A binder for this site on an MPN domain-containing protein has to solve a mixed chemical problem. The surface intersperses hydrophobic side chains with charged groups and exposed backbone, so covering its nonpolar parts risks stripping water from polar atoms that then need new partners.

Target sequence: MLRIPRALYDEIITHCRSRYPKEACGILAGQGELVTRVYPMTNTEDSPIGYAMDPREQLHLEKTMRAQGERLVGIYHSHTASDAYPSSVDVGLAISPEVSYVLISLKDRQRPDFNSYRIDGPRVAPEPHAVE

Starting binder, a 92-residue miniprotein: SKEEEKKEKRNLEFLKKARNALMKVKTEEEGKKAIKDVSKETGISEKIANKIIPKFVETAKAFEGDVEGGNLMTPLGVINFHRANYHLLDLQ

Predicted complex (target, then binder):
Amino acid sequence: MLRIPRALYDEIITHCRSRYPKEACGILAGQGELVTRVYPMTNTEDSPIGYAMDPREQLHLEKTMRAQGERLVGIYHSHTASDAYPSSVDVGLAISPEVSYVLISLKDRQRPDFNSYRIDGPRVAPEPHAVE
Amino acid sequence: SKEEEKKEKRNLEFLKKARNALMKVKTEEEGKKAIKDVSKETGISEKIANKIIPKFVETAKAFEGDVEGGNLMTPLGVINFHRANYHLLDLQ
């Protein structure tokens, strides 16, 4: 079960809203299934229908997480016009089954959906989450 | 559609094989040689396949003093390699 402090949950939502109508993406760091820090990342595609991260920014993030004793817990991105569920492309590009894949839907920007998934090959399993 | 699903499967197969082929590459010339078989096996043209090599070499150089094997060995590095290069394959 993915565990997210309320303040960090709010940080994710604020970041995703701030990028609308473009997709936002970022990294969830912490220990095990507990998120202890959110790292908003630049979407280099700058697009409403896809995202990718800058390799230099990713390198700096991995160094930062190592220095702070943090591990990769999950990756999030937003959908601007579809549900909080991974697309076929999202599934195909999710090649690390040990990571939480978090989707935020801004289809209703006043009531964003927030869902977490585990993805192993073609299999998509809902992951329970708790906002604490 | 079935045609879109076939293209997606081909593209994802290419990215997986390309990552594996490029893991120890340090120059663009080495990259072109390594990617040639992957291009042939998957039907992605060498012209398009070679567009990922400069980005990969630049990333590997950035990690050279830090982590043996570069960022492509970490879960984040693997995920982002695929995302960063996926749309280049839509040009074919």

All structures and binding changes here come from computation on predicted interfaces, and none is measured. Residues belong to the binder unless labeled as the target's. At the start, helix 4 supplies most of the interface, with helices 1 and 3 and a loop alongside. Each mutant is made from, and compared with, the best design so far.

## Mutant 1: T59->I

T59->I is predicted to impair binding. The threonine, in helix 3, only grazes target P55. Isoleucine removes its hydroxyl and adds bulk that may fit poorly, but the mutant cannot be placed reliably on the target, so the cause is uncertain. T59 stays.

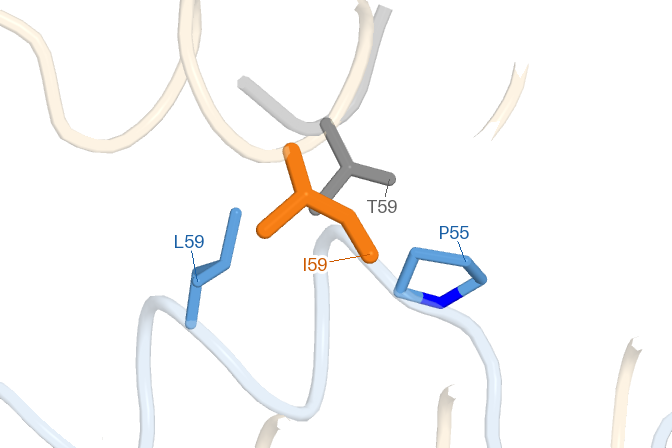
T59->I beside target P55 and L59, with the old side chain gray, the new one orange and target residues blue. Dashes in these pictures mark polar contacts in a single prediction; the text counts only contacts that most of the models share.

## Mutant 2: H87->L

The calculation disfavors H87->L. In helix 4, H87 hydrogen-bonds to target E45, and the mutant has no dependable pose. Leucine cannot donate a hydrogen bond to a carboxylate, which plausibly accounts for the loss. Histidine is retained.

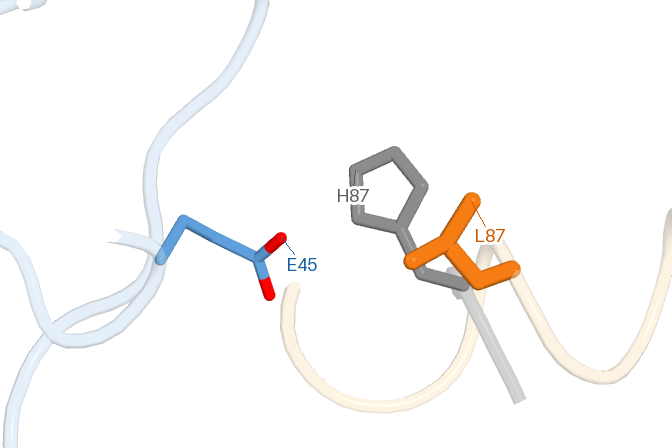
H87->L beside target E45.

## Mutant 3: A62->I/L76->V

A62->I/L76->V is predicted to improve binding. In helix 3, A62 scarcely reaches target R56 and L59, whereas isoleucine packs against target P55 and R56. In helix 4, L76 lies against target I27, Q58 and E62, and the shorter valine keeps only the glutamine.

The binder also shifts: L15 takes over target L93 from L12, R19 hydrogen-bonds to the backbone of target G92, and V78 leaves target I95. Better filling at position 62 is a reasonable explanation, although neither mutation is tested alone. Both are carried forward.

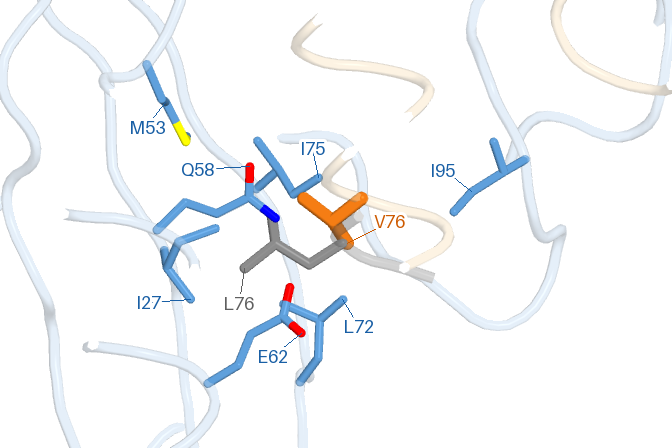
L76->V among target I27, Q58, E62 and I95.

## Mutant 4: L12->F/H82->R

L12->F/H82->R is strongly disfavored by the calculation. L12, in helix 1, rests on target S88 and V89, while H82, in helix 4, meets target L93. No reliable pose emerges for the mutant. The phenyl ring may crowd its neighbors, or arginine's charge may be costly beside a leucine. Neither mutation is kept.

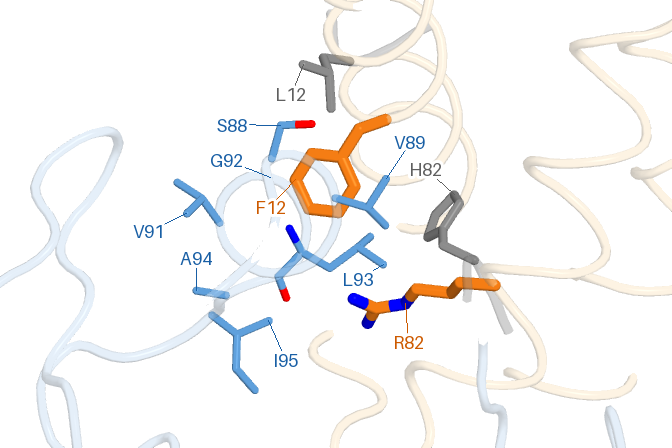
L12->F/H82->R overlaid on the earlier design's pose, near target S88, V89 and L93.

## Mutant 5: A84->V

A84->V is predicted to impair binding greatly. This helix 4 alanine lies just within reach of target E45 and A52. Valine branches close to the backbone and suits helices less well, either of which could matter, but the mutant's placement is too uncertain to tell. Alanine remains.

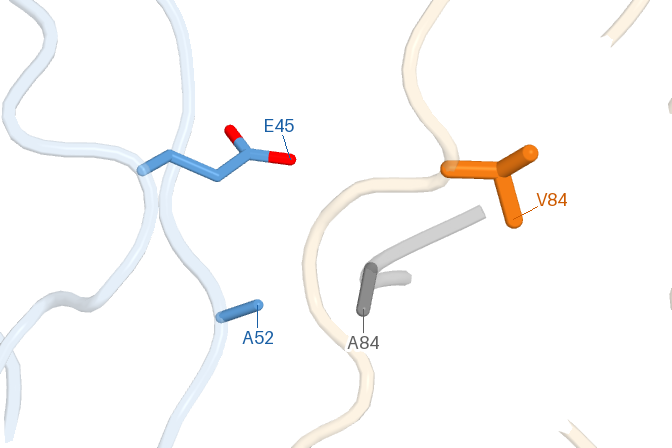
A84->V overlaid on the earlier design's pose, near target E45 and A52.

## Mutant 6: F63->L/R83->Y

F63->L/R83->Y is disfavored by the calculation. F63, in helix 3, covers target P55 and L59. R83, in helix 4, packs against target Y51, A52 and L93, hydrogen-bonds to that tyrosine and forms a salt bridge with target D90. The mutant gives no trustworthy pose. Tyrosine cannot replace the positive charge, though the smaller side chain at 63 may also contribute. Both mutations are dropped.

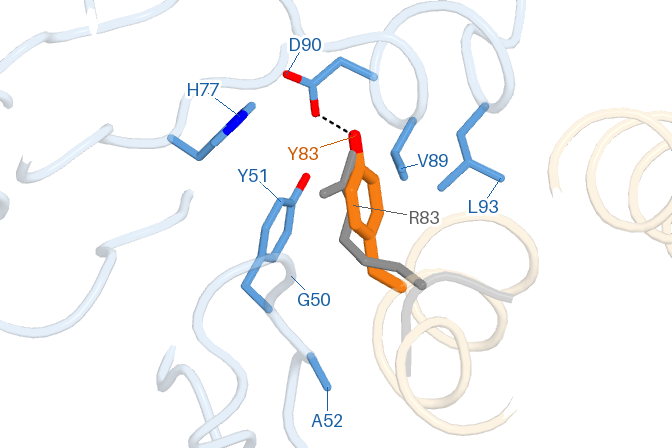
R83->Y among target Y51, A52, D90 and L93.

## Mutant 7: H82->W/A84->W

Together, H82->W/A84->W are predicted to impair binding. W82 touches target L93 as histidine does. W84 reaches much farther than alanine, packing against target T44, A52 and P55 and hydrogen-bonding to the threonine. These added contacts do not explain the decline, and the pair is set aside. Since valine at 84 brings a larger predicted loss, size alone seems a poor guide there.

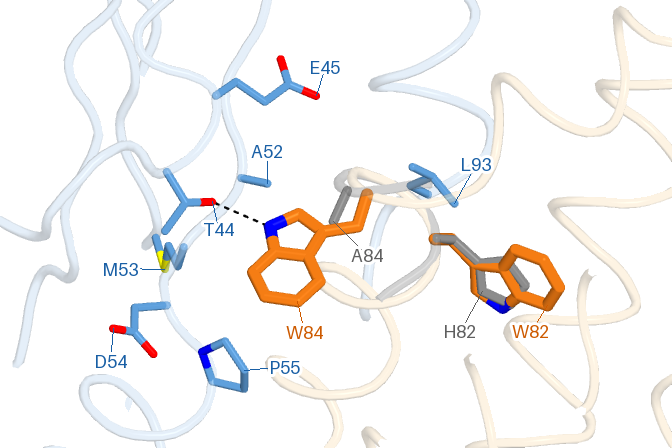
H82->W/A84->W near target T44, A52, P55 and L93.

## Mutant 8: L12->W/R83->M

The calculation strongly disfavors L12->W/R83->M. Methionine might imitate the nonpolar stem of R83, but cannot pair with target D90. Tryptophan puts a large ring where L12 meets target S88 and V89. With no credible pose, the two effects cannot be separated, and the best design so far is unchanged.

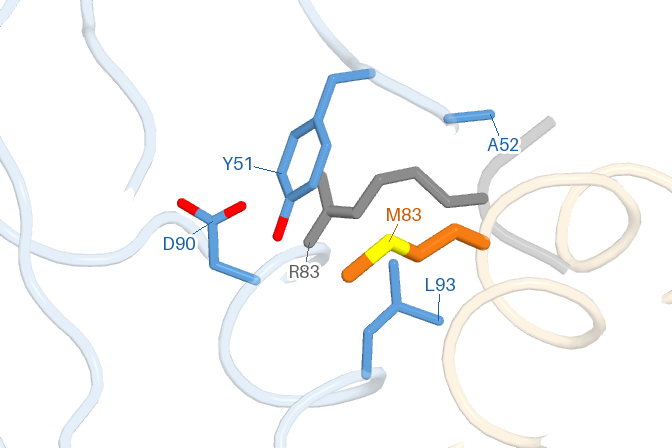
R83->M among target Y51, A52, D90 and L93.

## Mutant 9: D66->E

D66->E is favored by the calculation. Either acid at this loop position touches target L59 and forms a salt bridge with target K63, although glutamate no longer packs against the lysine. Its extra methylene may let the charges pair more comfortably. Helix 1 contacts also change, with L12 returning to target G92 and L93 and R19 losing its backbone hydrogen bond, so the benefit need not be local. E66 is adopted.

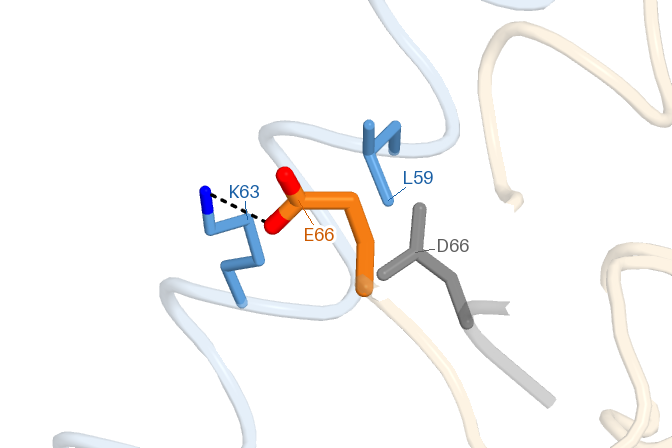
D66->E beside target L59 and K63.

## Mutant 10: R19->K

R19->K is predicted to improve binding. In helix 1, the arginine now only brushes target I95. Lysine hydrogen-bonds to the backbone of target G92 and A94 and lies against target L93. Because the charge is unchanged, the gain probably reflects geometry: a compact ammonium group can suit the free carbonyls at the end of a target helix. Nearby, K16 gains contact with target G92, while E8 loses target S88 and V89. K19 is carried forward.

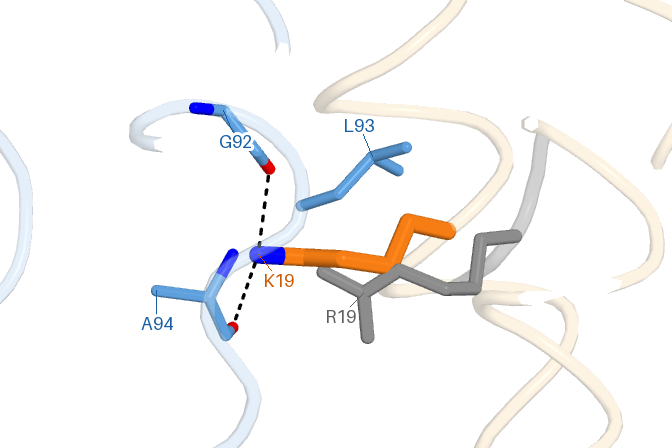
R19->K near target G92, L93 and A94, with the old binder overlaid on the new pose.

## Mutant 11: H82->L

The calculation favors H82->L. Both side chains pack against target L93, so the partner is the same and the likely difference is chemical. Leucine offers an aliphatic surface without the cost of burying histidine's polar nitrogens. L82 joins the best design so far.

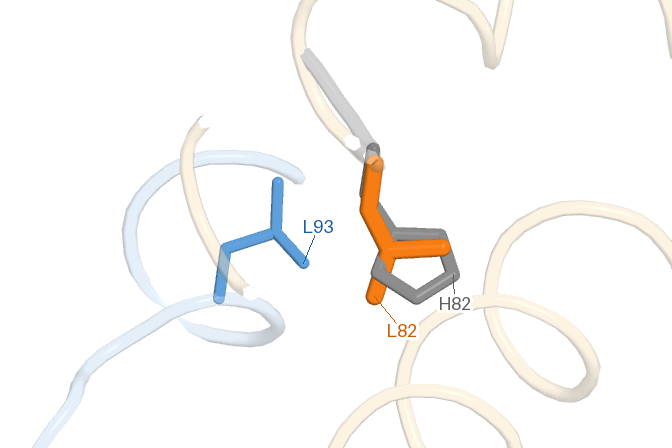
H82->L beside target L93.

## Mutant 12: V76->L/Y86->R

V76->L/Y86->R is predicted to improve binding. Valine reaches only target Q58, while the restored leucine also meets target I27, E62 and I95. Farther along helix 4, position 86 trades packing on target V89 for a salt bridge with target E45, to which H87 again hydrogen-bonds. Meanwhile, L15 loses target V89 and L93. Fuller packing, charge pairing or both could supply the gain, and both mutations are kept.

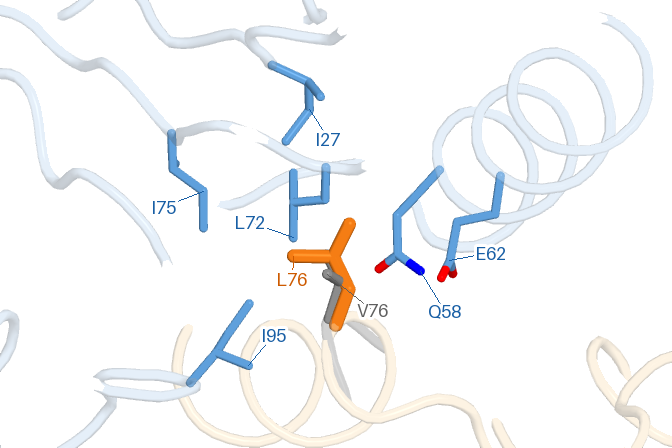
V76->L among target I27, Q58, E62 and I95.

## Mutant 13: N80->M

N80->M leaves predicted binding about the same. In helix 4, asparagine packs against target M53 and hydrogen-bonds to its backbone. Methionine gives up that bond but touches target Y51 and Q58 as well, suggesting an even exchange of polar bonding for packing. N80 stays.

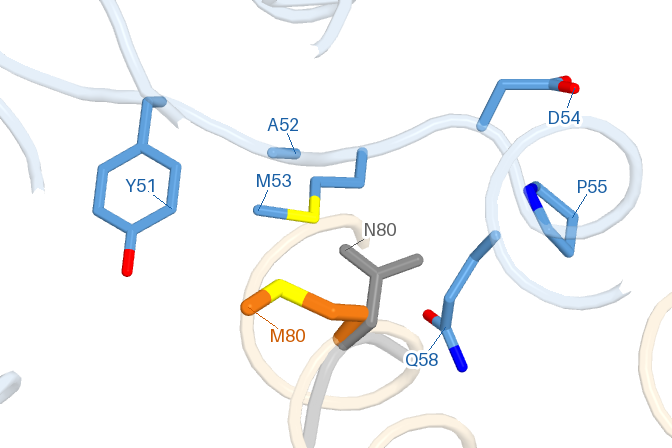
N80->M among target Y51, M53 and Q58.

## Mutant 14: I79->F

The calculation is essentially indifferent to I79->F. This helix 4 isoleucine sits against target L93 and I95, and phenylalanine extends to target I75 too. R83 exchanges packing on target A52 for a hydrogen bond to the backbone of target Y51. The extra reach brings no evident advantage, so I79 is retained.

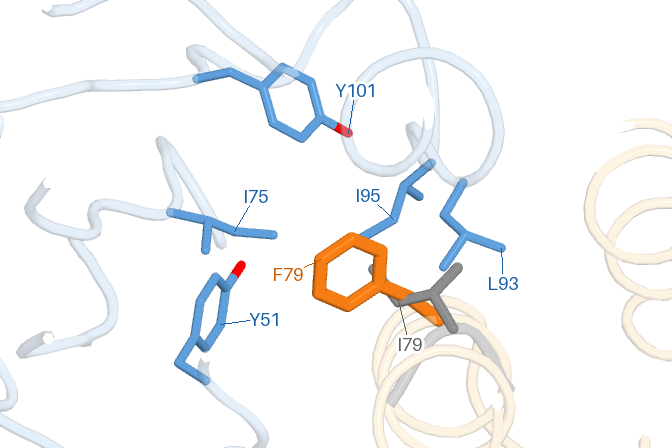
I79->F among target I75, L93 and I95.

## Mutant 15: T59->V

T59->V is predicted to be roughly neutral. Valine packs against target P55, which threonine hardly reaches, and E66 gains packing with target K63. As valine is close to threonine in size, the earlier isoleucine penalty seems more likely to reflect bulk than loss of the hydroxyl. The mutation is not adopted.

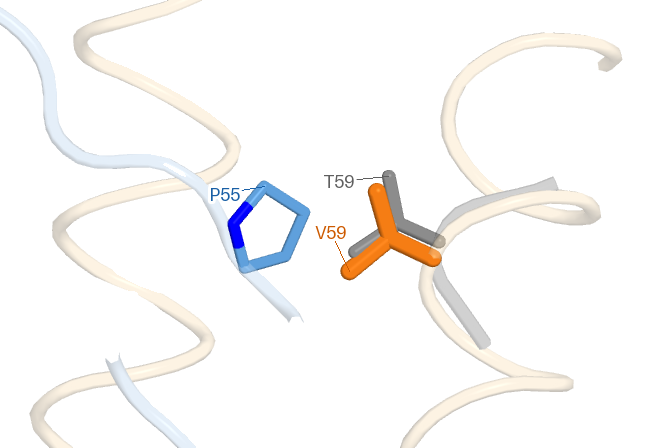
T59->V beside target P55.

## Mutant 16: G31->A/I79->V

Predicted binding changes little with G31->A/I79->V. Position 31, in helix 2, makes no lasting target contact with either residue, and V79 still meets target L93 and I95. T59 and E66 gain packing on target P55 and K63, respectively, while H87 loses its bond to target E45. Position 79 appears tolerant of size, although compensation cannot be excluded. Neither mutation is kept.

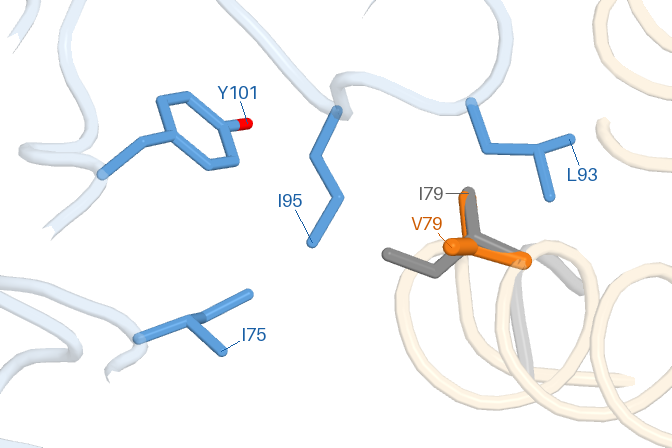
I79->V among target I75, L93 and I95.

## What the predictions favor

The best design overall is mutant 12, which is predicted to bind far better than the start. It carries R19->K/A62->I/D66->E/H82->L/Y86->R, with position 76 back at leucine, and its interface is modeled with confidence.

Final sequence: SKEEEKKEKRNLEFLKKAKNALMKVKTEEEGKKAIKDVSKETGISEKIANKIIPKFVETAKIFEGEVEGGNLMTPLGVINFLRANRHLLDLQ

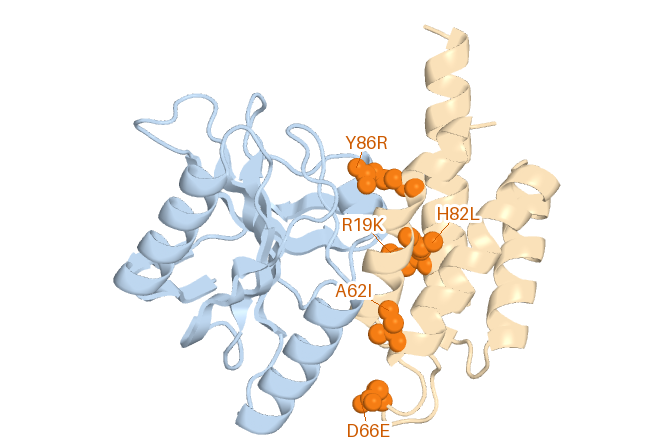
The final complex, with the target pale blue, the binder pale orange and side chains that differ from the start as orange spheres.

The predictions favor an interface carried by helix 4, with aliphatic side chains at its center: leucine at 76 reaching target I27 and I95, leucine at 82 against target L93, and a hydrophobic residue of flexible size at 79. Around these, R83 pairs with target D90, and R86 and H87 engage target E45. Position 80 accepts either asparagine or methionine against target M53.

On the flanks, the favored design uses lysine at 19 for the backbone of target G92 and A94, glutamate at 66 for target K63, and hydrophobic I62 and F63 over target P55, R56 and L59. Single mutations support the choices at 19, 66, 82 and 87, whereas those at 12, 62, 63, 76, 83 and 86 rest on paired changes.

The calculations argue against isoleucine at 59, valine at 84 and leucine at 87. Less directly, they discourage aromatic rings at 12, arginine at 82, tryptophans at 82 and 84 together, and loss of the charge at 83. Across this site, matching each side chain's shape and polarity to its partner appears to matter more than simply adding contacts.